# Side-chain substitutions in a minibinder against TsaE

Our target is the tRNA threonylcarbamoyladenosine biosynthesis protein TsaE, from Verrucomicrobiota.

Target sequence: MQHVVSFISNSPEETFELGRQWASDVSSGWIIGLMGDLGTGKTQLIKGLSVGMGIEAIVSSPTFSLLQEHDEEGRLSLAHIDLYRLESQTEIVGAGLEHFLVSPHGVTAVEWYERWLVAKWQPGQALPESVHPSEGVTLRLAVLSDIGETEREIKYEDFSG

Starting minibinder: VARAFVPNFDDDDERERMLVEIRPRNNKKNTSRRFLFRLDDEEERREFERFLRRFRKRNEDIDVHFFHSRRR

Computed backbone of the complex, before any changes:
């Protein structure tokens, strides 16, 4: 059953808060795939998710990092991946990132998920077979759009294996 | 303590990757943070070195694992 949620954010703080609320939804085997142009709030959303998961994000990573993973014994881990600089699925696999995108142990949050999802996709459409989650995996796909000077639309949908 | 070495990106057919693992010295909670970097030019190499310096000031253990993306 398809269920598209649409959220209108009027500020970076509202985008952050949505991410914080998403922390109540995630569990082991979840992948959050974020699509959208620069400045639509993907990183802000993931920062909120991290805080909602109870992860201390004391030091920002350089903008060119491909992966930042937080792991604490007895707690749900978070892998934050930014695919902006990777030009193909082959490069993503070659960088060693495939398992985070297919069968993660913890939670994976991905910026520029379009680099992994080759076909064009919009909320409400059938998910391509190539990215359909395996058993035990849930994929939340979100498209973030600039709809005004301070306004962003975040449309998302969950898929379970 | 880790020593960051970044090959000149011109020396090689593929850009180099580094895995950096950072753990508190007093690690009662058994936490770790891992970063995967791919350095494409000299400016990024300098920023990477600045990034590592921040952790040295925080008295944390840093392990740097340098590797190629090519098949072994």
């Amino acid at each position: 059953m398809q269920h598209v949620v649409s959220f209108i954010s009027n500020s970076p703080e509202e985008t952050f808060e949505l991410g914080r609320q998403w922390a109540s939804d995630v569990s082991s085997g979840w992948i959050i795939g974020l699509m959208g142009d620069l400045g639509t709030g993907k990183t802000q959303l993931i920062k909120g998710l991290s805080v909602g998961m109870g992860i201390e994000a004391i030091v920002s990573s350089p903008t060119f990092s491909l992966l930042q993973e937080h792991d604490e014994e007895g707690r749900l881990s978070l892998a934050h991946i930014d695919l902006y600089r990777l030009e193909s699925q082959t490069e993503i696999v070659g960088a060693g990132l495939e398992h985070f995108l297919v069968s993660p142990h913890g939670v994976t949050a991905v910026e520029w998920y379009e680099r992994w999802l080759v076909a064009k996709w919009q909320p409400g459409q059938a998910l391509p077979e190539s990215v359909h989650p395996s058993e035990g995996v849930t994929l939340r796909l979100a498209v973030l759009s600039d709809i005004g000077e301070t306004e962003r639309e975040i449309k998302y949908e969950d898929f379970s294996g | 303590v880790a020593r960051a070495f970044v090959p000149n990106f011109d020396d090689d057919d593929e850009r180099e990757r580094m895995l950096v693992e950072i753990r508190p010295r007093n690690n009662k909670k058994n936490t770790s943070r891992r970063f995967l970097f791919r350095l494409d030019d000299e400016e990024e190499r300098r920023e990477f070195e600045r990034f590592l310096r921040r952790f040295r000031k925080r008295n944390e253990d840093i392990d740097v694992h340098f590797f190629h993306s090519r098949r072994r």

Every structure and outcome we discuss is a computer prediction, and none is a laboratory measurement.

## R34N

We begin with R34N, in the binder's second strand, and predicted affinity decreases sharply. Arg34 pairs its backbone with the target's Glu69 and also forms a salt bridge to it. Asparagine is shorter and neutral, and the mutant cannot be placed reliably on the target. The lost charge pairing is a likely cause, and we keep the starting design.

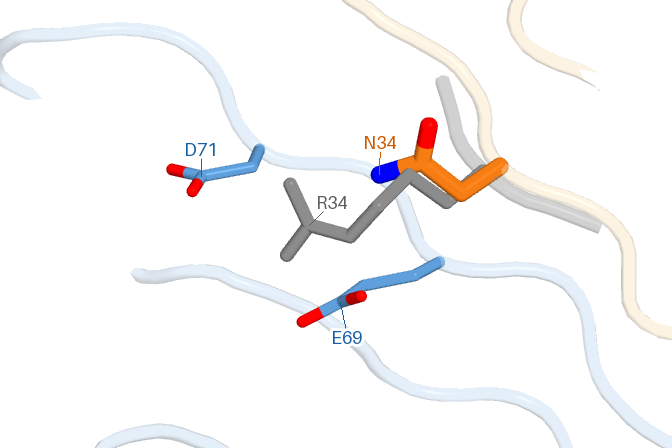
R34N beside target Glu69 and Asp71, with the old side chain gray, the new one orange and target residues blue. Dashes in these pictures mark polar contacts in a single prediction; only those that persist from model to model count as bonds in the text.

## N30Y

With N30Y, in a binder loop, predicted affinity also decreases steeply. Asn30 rests against the target's Glu73, hydrogen bonding through both backbone and side chain. The mutant has no dependable pose to inspect, but perhaps this loop cannot accommodate a bulky ring. Asn30 stays.

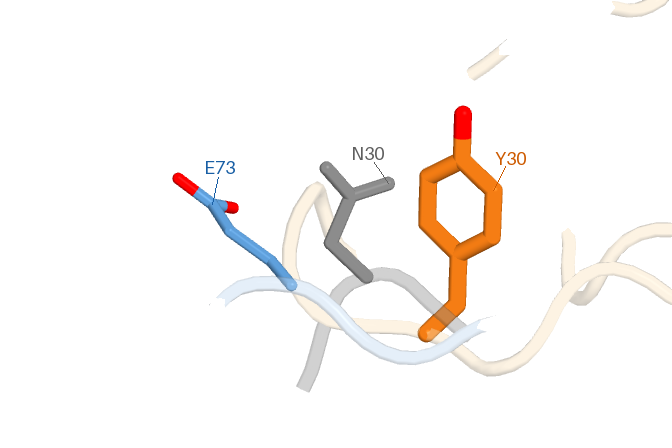
N30Y near target Glu73, with the mutant laid onto the earlier design's pose.

## S32V

Next comes S32V, in the second strand, and predicted affinity increases. Serine and valine make the same backbone hydrogen bond with the target's Asp71, so the benefit may come from compact, branched valine favoring a strand shape. Nearby, binder Thr31 gains contact with target His70 and a hydrogen bond to Glu72, while the backbone bond to target Glu73 passes from binder Asn30 to Lys29. This mutant becomes the working design.

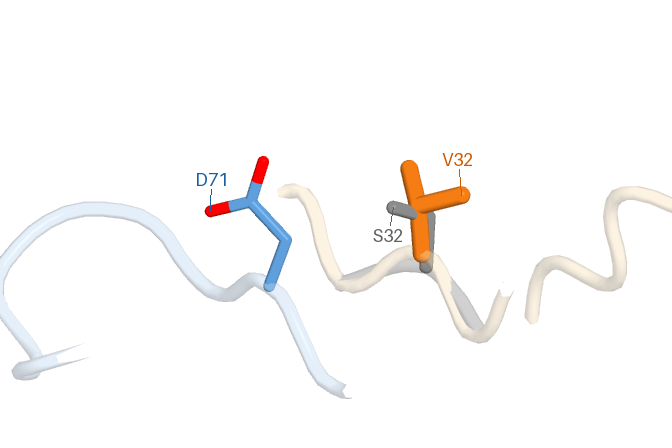
S32V beside target Asp71.

## E47R

E47R reverses a charge in the binder's first helix, and predicted affinity holds steady. Glutamate only grazes the target's Phe64, whereas arginine lies against it. That closer contact brings no evident benefit, so we keep Glu47.

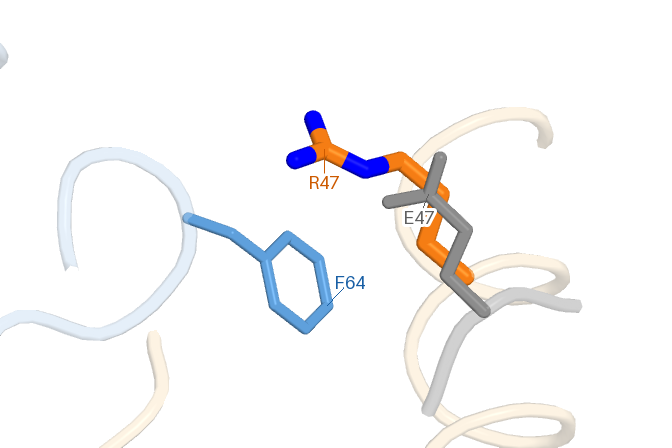
E47R beside target Phe64.

## R34H and F37H

Now take R34H and F37H, both in the second strand: predicted affinity decreases greatly. In the working design, Arg34 forms salt bridges with target Glu69 and Asp71, and Phe37 sits against target Phe64 and Ser65. Histidine is mostly uncharged and more polar than phenylalanine, so either substitution could explain why no reliable pose emerges. Neither is kept.

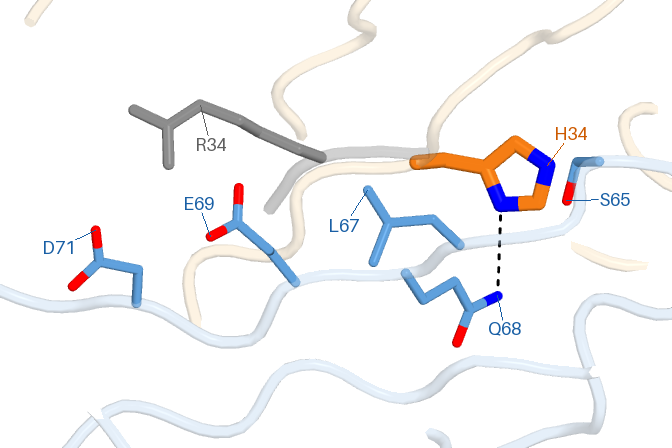
R34H with target Ser65, Leu67, Gln68, Glu69 and Asp71.

## R33D

R33D reverses a charge in the same strand, and predicted affinity increases. Arg33 simply leans on the target's His70. Aspartate hydrogen bonds to that histidine and to the backbone of target Ile58 and Val59, suggesting that a short hydrogen bond acceptor suits this spot. The pose shifts, bringing binder Ile22 against target Val59 and binder Pro24 against target Ile58, although binder Thr31 loses its recently gained contacts. We carry R33D forward with S32V.

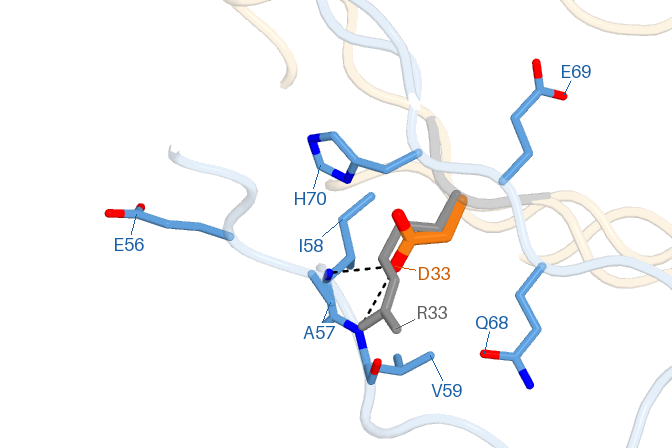
R33D among target residues including Ile58, Val59 and His70.

## D11N

Predicted affinity is essentially unchanged by D11N. Neither side chain at this binder loop position stays in contact with the target. A salt bridge between binder Glu43 and target Arg85 disappears at no apparent cost, and the working design keeps Asp11.

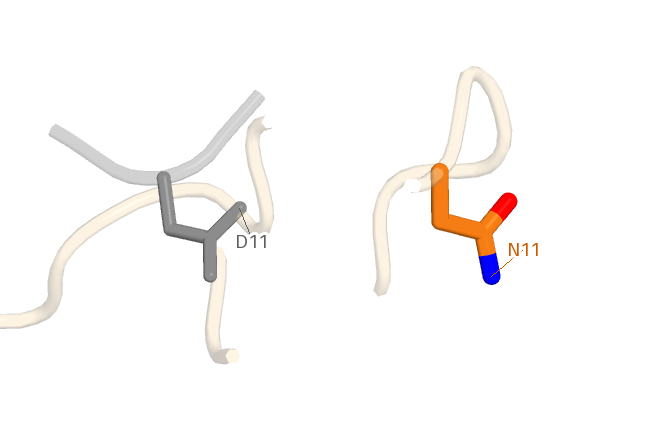
D11N, with the old binder laid onto the new pose and no target residue close enough to draw.

## K29Q and R34H

When K29Q in the loop accompanies R34H in the strand, predicted affinity decreases sharply. The binder adopts a different pose. Gln29 contacts target Glu56 and pairs its backbone with target Glu72, where Lys29 pairs with Glu73. His34 lacks arginine's salt bridges and pairs with target Leu66 and Leu67 instead of Glu69.

Arg34 may therefore help hold the strands in register, although this mutant cannot separate the two substitutions. We drop both.

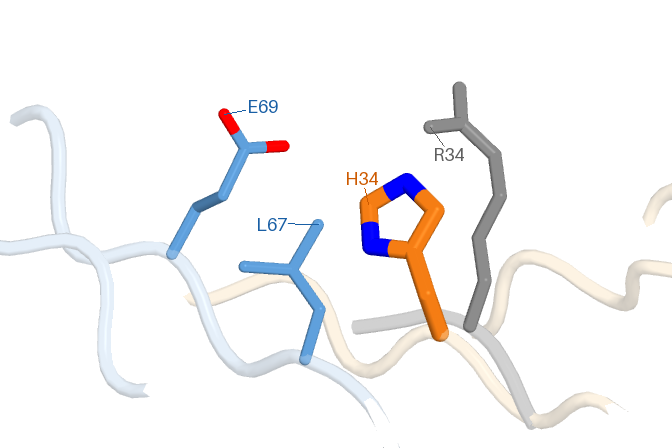
R34H near target Leu67 and Glu69, with the old binder laid onto the new pose.

## F5V and F51V

F5V in a loop and F51V in the first helix together produce a large decrease in predicted affinity. Binder position 5 only brushes the target with either residue. Phe51, however, rests on target Val59 and Pro62, while Val51 makes no lasting contact, and the pose changes. Valine may be too short to cover that patch, or losing either ring may disturb the binder's fold. Both phenylalanines stay.

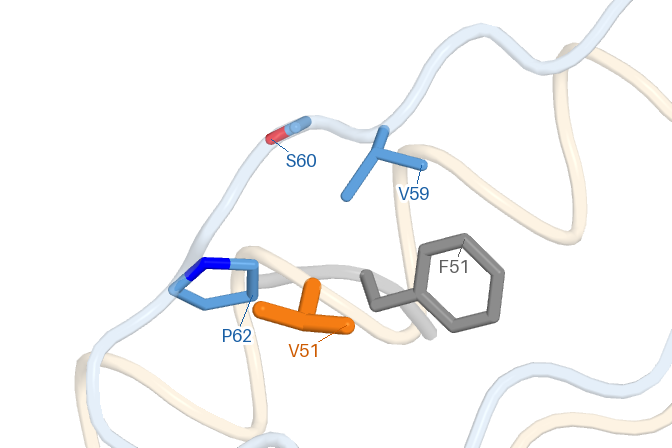
F51V with target Val59, Ser60 and Pro62.

## R17K and L36Q

This mutant combines R17K in the first strand with L36Q in the second, and predicted affinity decreases greatly. Lysine loses arginine's hydrogen bond to the backbone of target Gly94 and scarcely reaches Ala95. Gln36 preserves the strand pairing and adds a hydrogen bond to the backbone of target Ala95, but gives up leucine's packing against target Leu66.

The pose shifts, and binder Arg15 loses its salt bridge to target Glu91. A polar amide may suit this greasy surface poorly, though either substitution could be responsible. We keep neither.

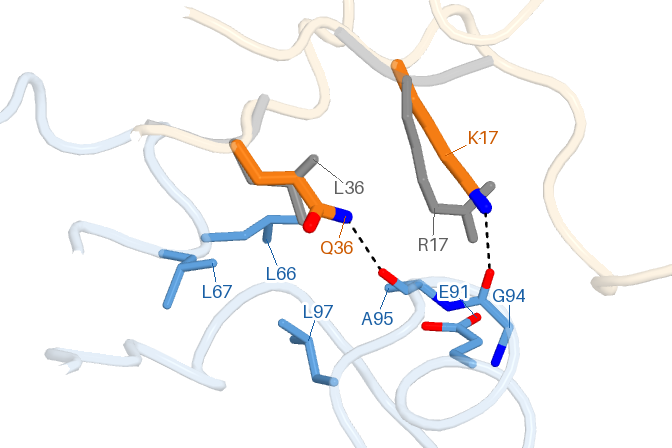
L36Q and R17K among target residues including Leu66, Leu67, Gly94 and Ala95.

## R17F and R38L

With R17F and R38L, on those same two strands, predicted affinity increases. Phe17 gives up the hydrogen bond to target Gly94 and lies against target Leu66 as well as Ala95. Leu38 touches target Leu66 and Arg85, surrendering arginine's salt bridge to target Glu91 and its hydrogen bond to the Arg85 backbone. Binder Arg15 now bonds to that backbone, and binder Asn30 regains its bonds to target Glu73.

Covering the target's Leu66 with nonpolar side chains plausibly outweighs the lost polar contacts, but the credit belongs to the pair. Both enter the working design.

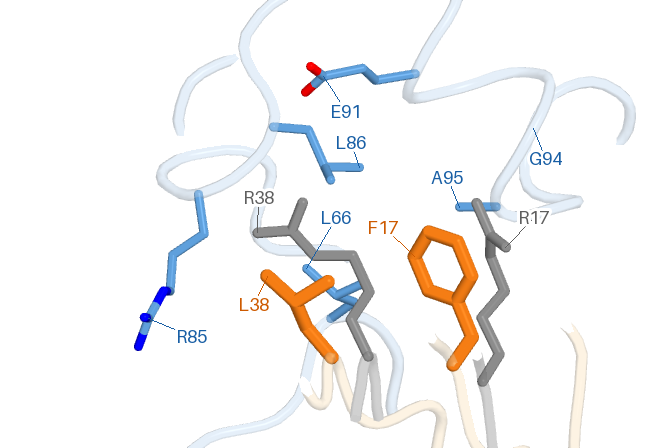
R38L and R17F among target residues including Leu66, Arg85, Glu91 and Ala95.

## E44D

E44D shortens an acid in the first helix and leaves predicted affinity about level. Aspartate no longer lies against the target's Arg85 as glutamate does, but it preserves their salt bridge, which may be enough. We stay with Glu44.

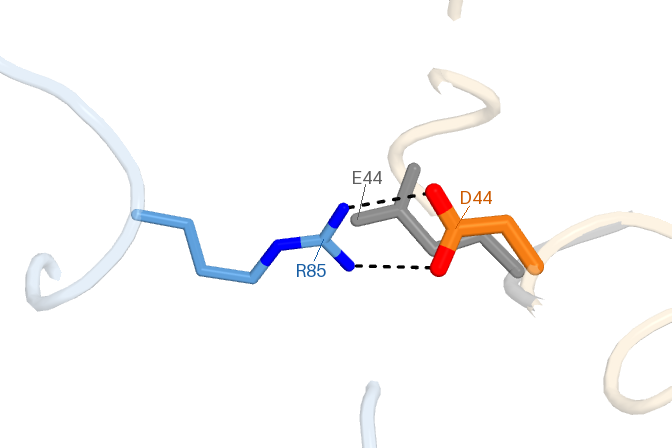
E44D beside target Arg85.

## D10E

Lengthening an acid with D10E makes little difference to predicted affinity. Neither residue at this binder loop position engages the target consistently, which fits the result despite a few contact changes elsewhere. Asp10 remains.

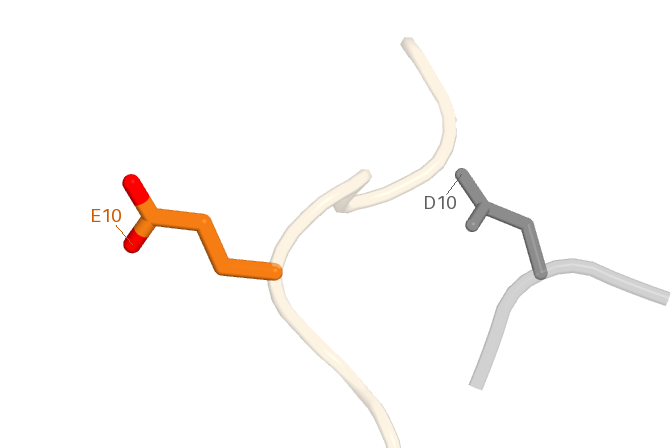
D10E, with the old binder laid onto the new pose and no target residue within drawing range.

## D11N in the current working design

D11N returns, now alongside Phe17 and Leu38, and again predicted affinity hardly moves. This loop position still has no stable partner on the target. Binder Asp40 gains a salt bridge to target Arg85 without evident benefit, and we leave the substitution out.

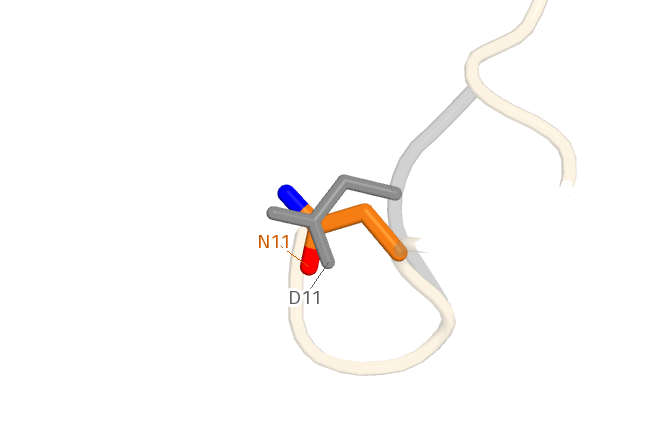
D11N, with no target residue near enough to show.

## N30G

For the loop substitution N30G, predicted affinity stays about the same. Glycine loses asparagine's hydrogen bonds to target Glu73 and only skims that region, but binder Lys29 picks up a backbone bond to Glu73, perhaps compensating. This suggests that tyrosine's earlier problem is its bulk, although the surrounding design differs. We retain Asn30.

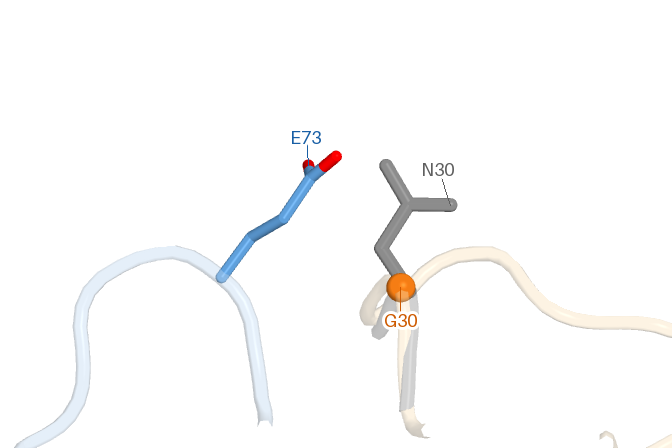
N30G beside target Glu73.

## V32Y and D41Q

Pairing V32Y in the second strand with D41Q in a loop decreases predicted affinity. Tyr32 keeps the backbone bond to target Asp71 and adds packing and another hydrogen bond there, while binder Arg34 loses its salt bridge to that aspartate. Tyrosine may be competing with the arginine. Binder position 41 has no persistent target contact either way, but we cannot exclude an indirect effect. Neither substitution is kept.

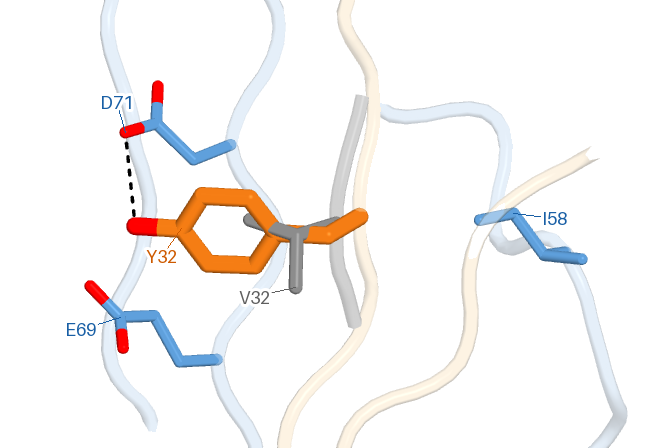
V32Y with target Ile58, Glu69 and Asp71.

## I22V

I22V trims a side chain in the first strand, with no appreciable change in predicted affinity. Both residues make only glancing contact with target Ile58 and Val59, so the missing methyl group probably contributes little. Ile22 stays.

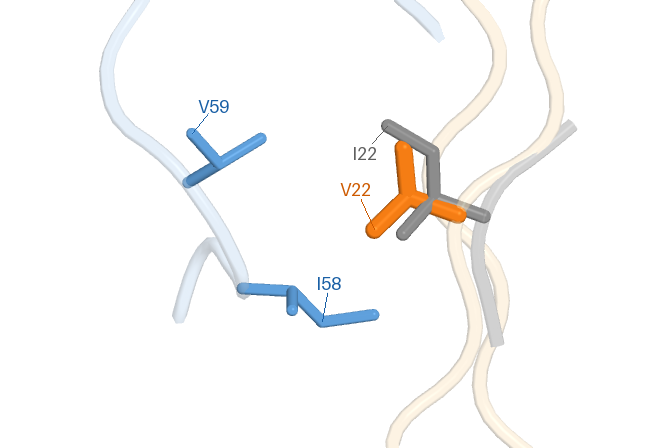
I22V near target Ile58 and Val59.

## S32V, R33D, R17F and R38L together

The best design overall carries these four substitutions. Its predicted affinity is far above that of the starting design, and its interface is modelled with confidence.

Final sequence: VARAFVPNFDDDDEREFMLVEIRPRNNKKNTVDRFLFLLDDEEERREFERFLRRFRKRNEDIDVHFFHSRRR

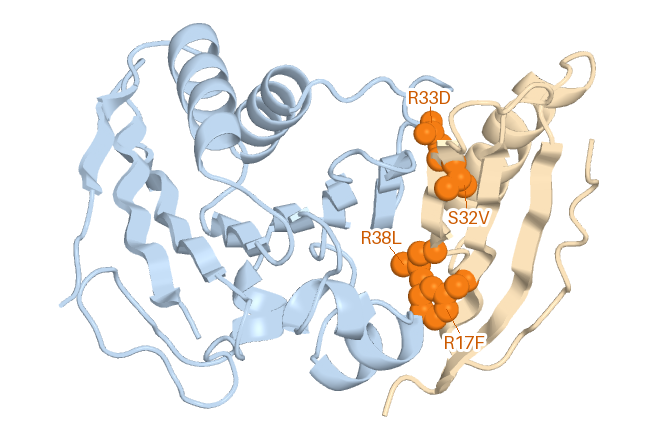
The whole final complex, with the target pale blue, the binder pale orange and the side chains changed by S32V, R33D, R17F and R38L as orange spheres.

So what does this target want from a binder? The predictions favor a strand whose backbone, at positions 32, 34 and 36, pairs with the target's strand from Leu66 to Asp71. Along it, they favor a compact valine at 32, an aspartate at 33 to accept hydrogen bonds, and an arginine at 34 to reach target Glu69 and Asp71.

Around that strand, they favor nonpolar cover: binder Phe17, Leu36 and Leu38 over target Leu66, and binder Phe35 and Phe51 over target Val59 and Pro62. The evidence there comes from contacts and paired substitutions, so individual contributions remain uncertain. At binder position 44, either acid serves opposite target Arg85.

The predictions argue against giving up Arg34 or putting a bulky ring at binder position 30. Less certainly, they disfavor tyrosine at 32, polar residues at 36 and 37, and a small side chain at 51. Conservative substitutions at binder positions 10, 11 and 22, which hardly meet the target, offer no predicted gain.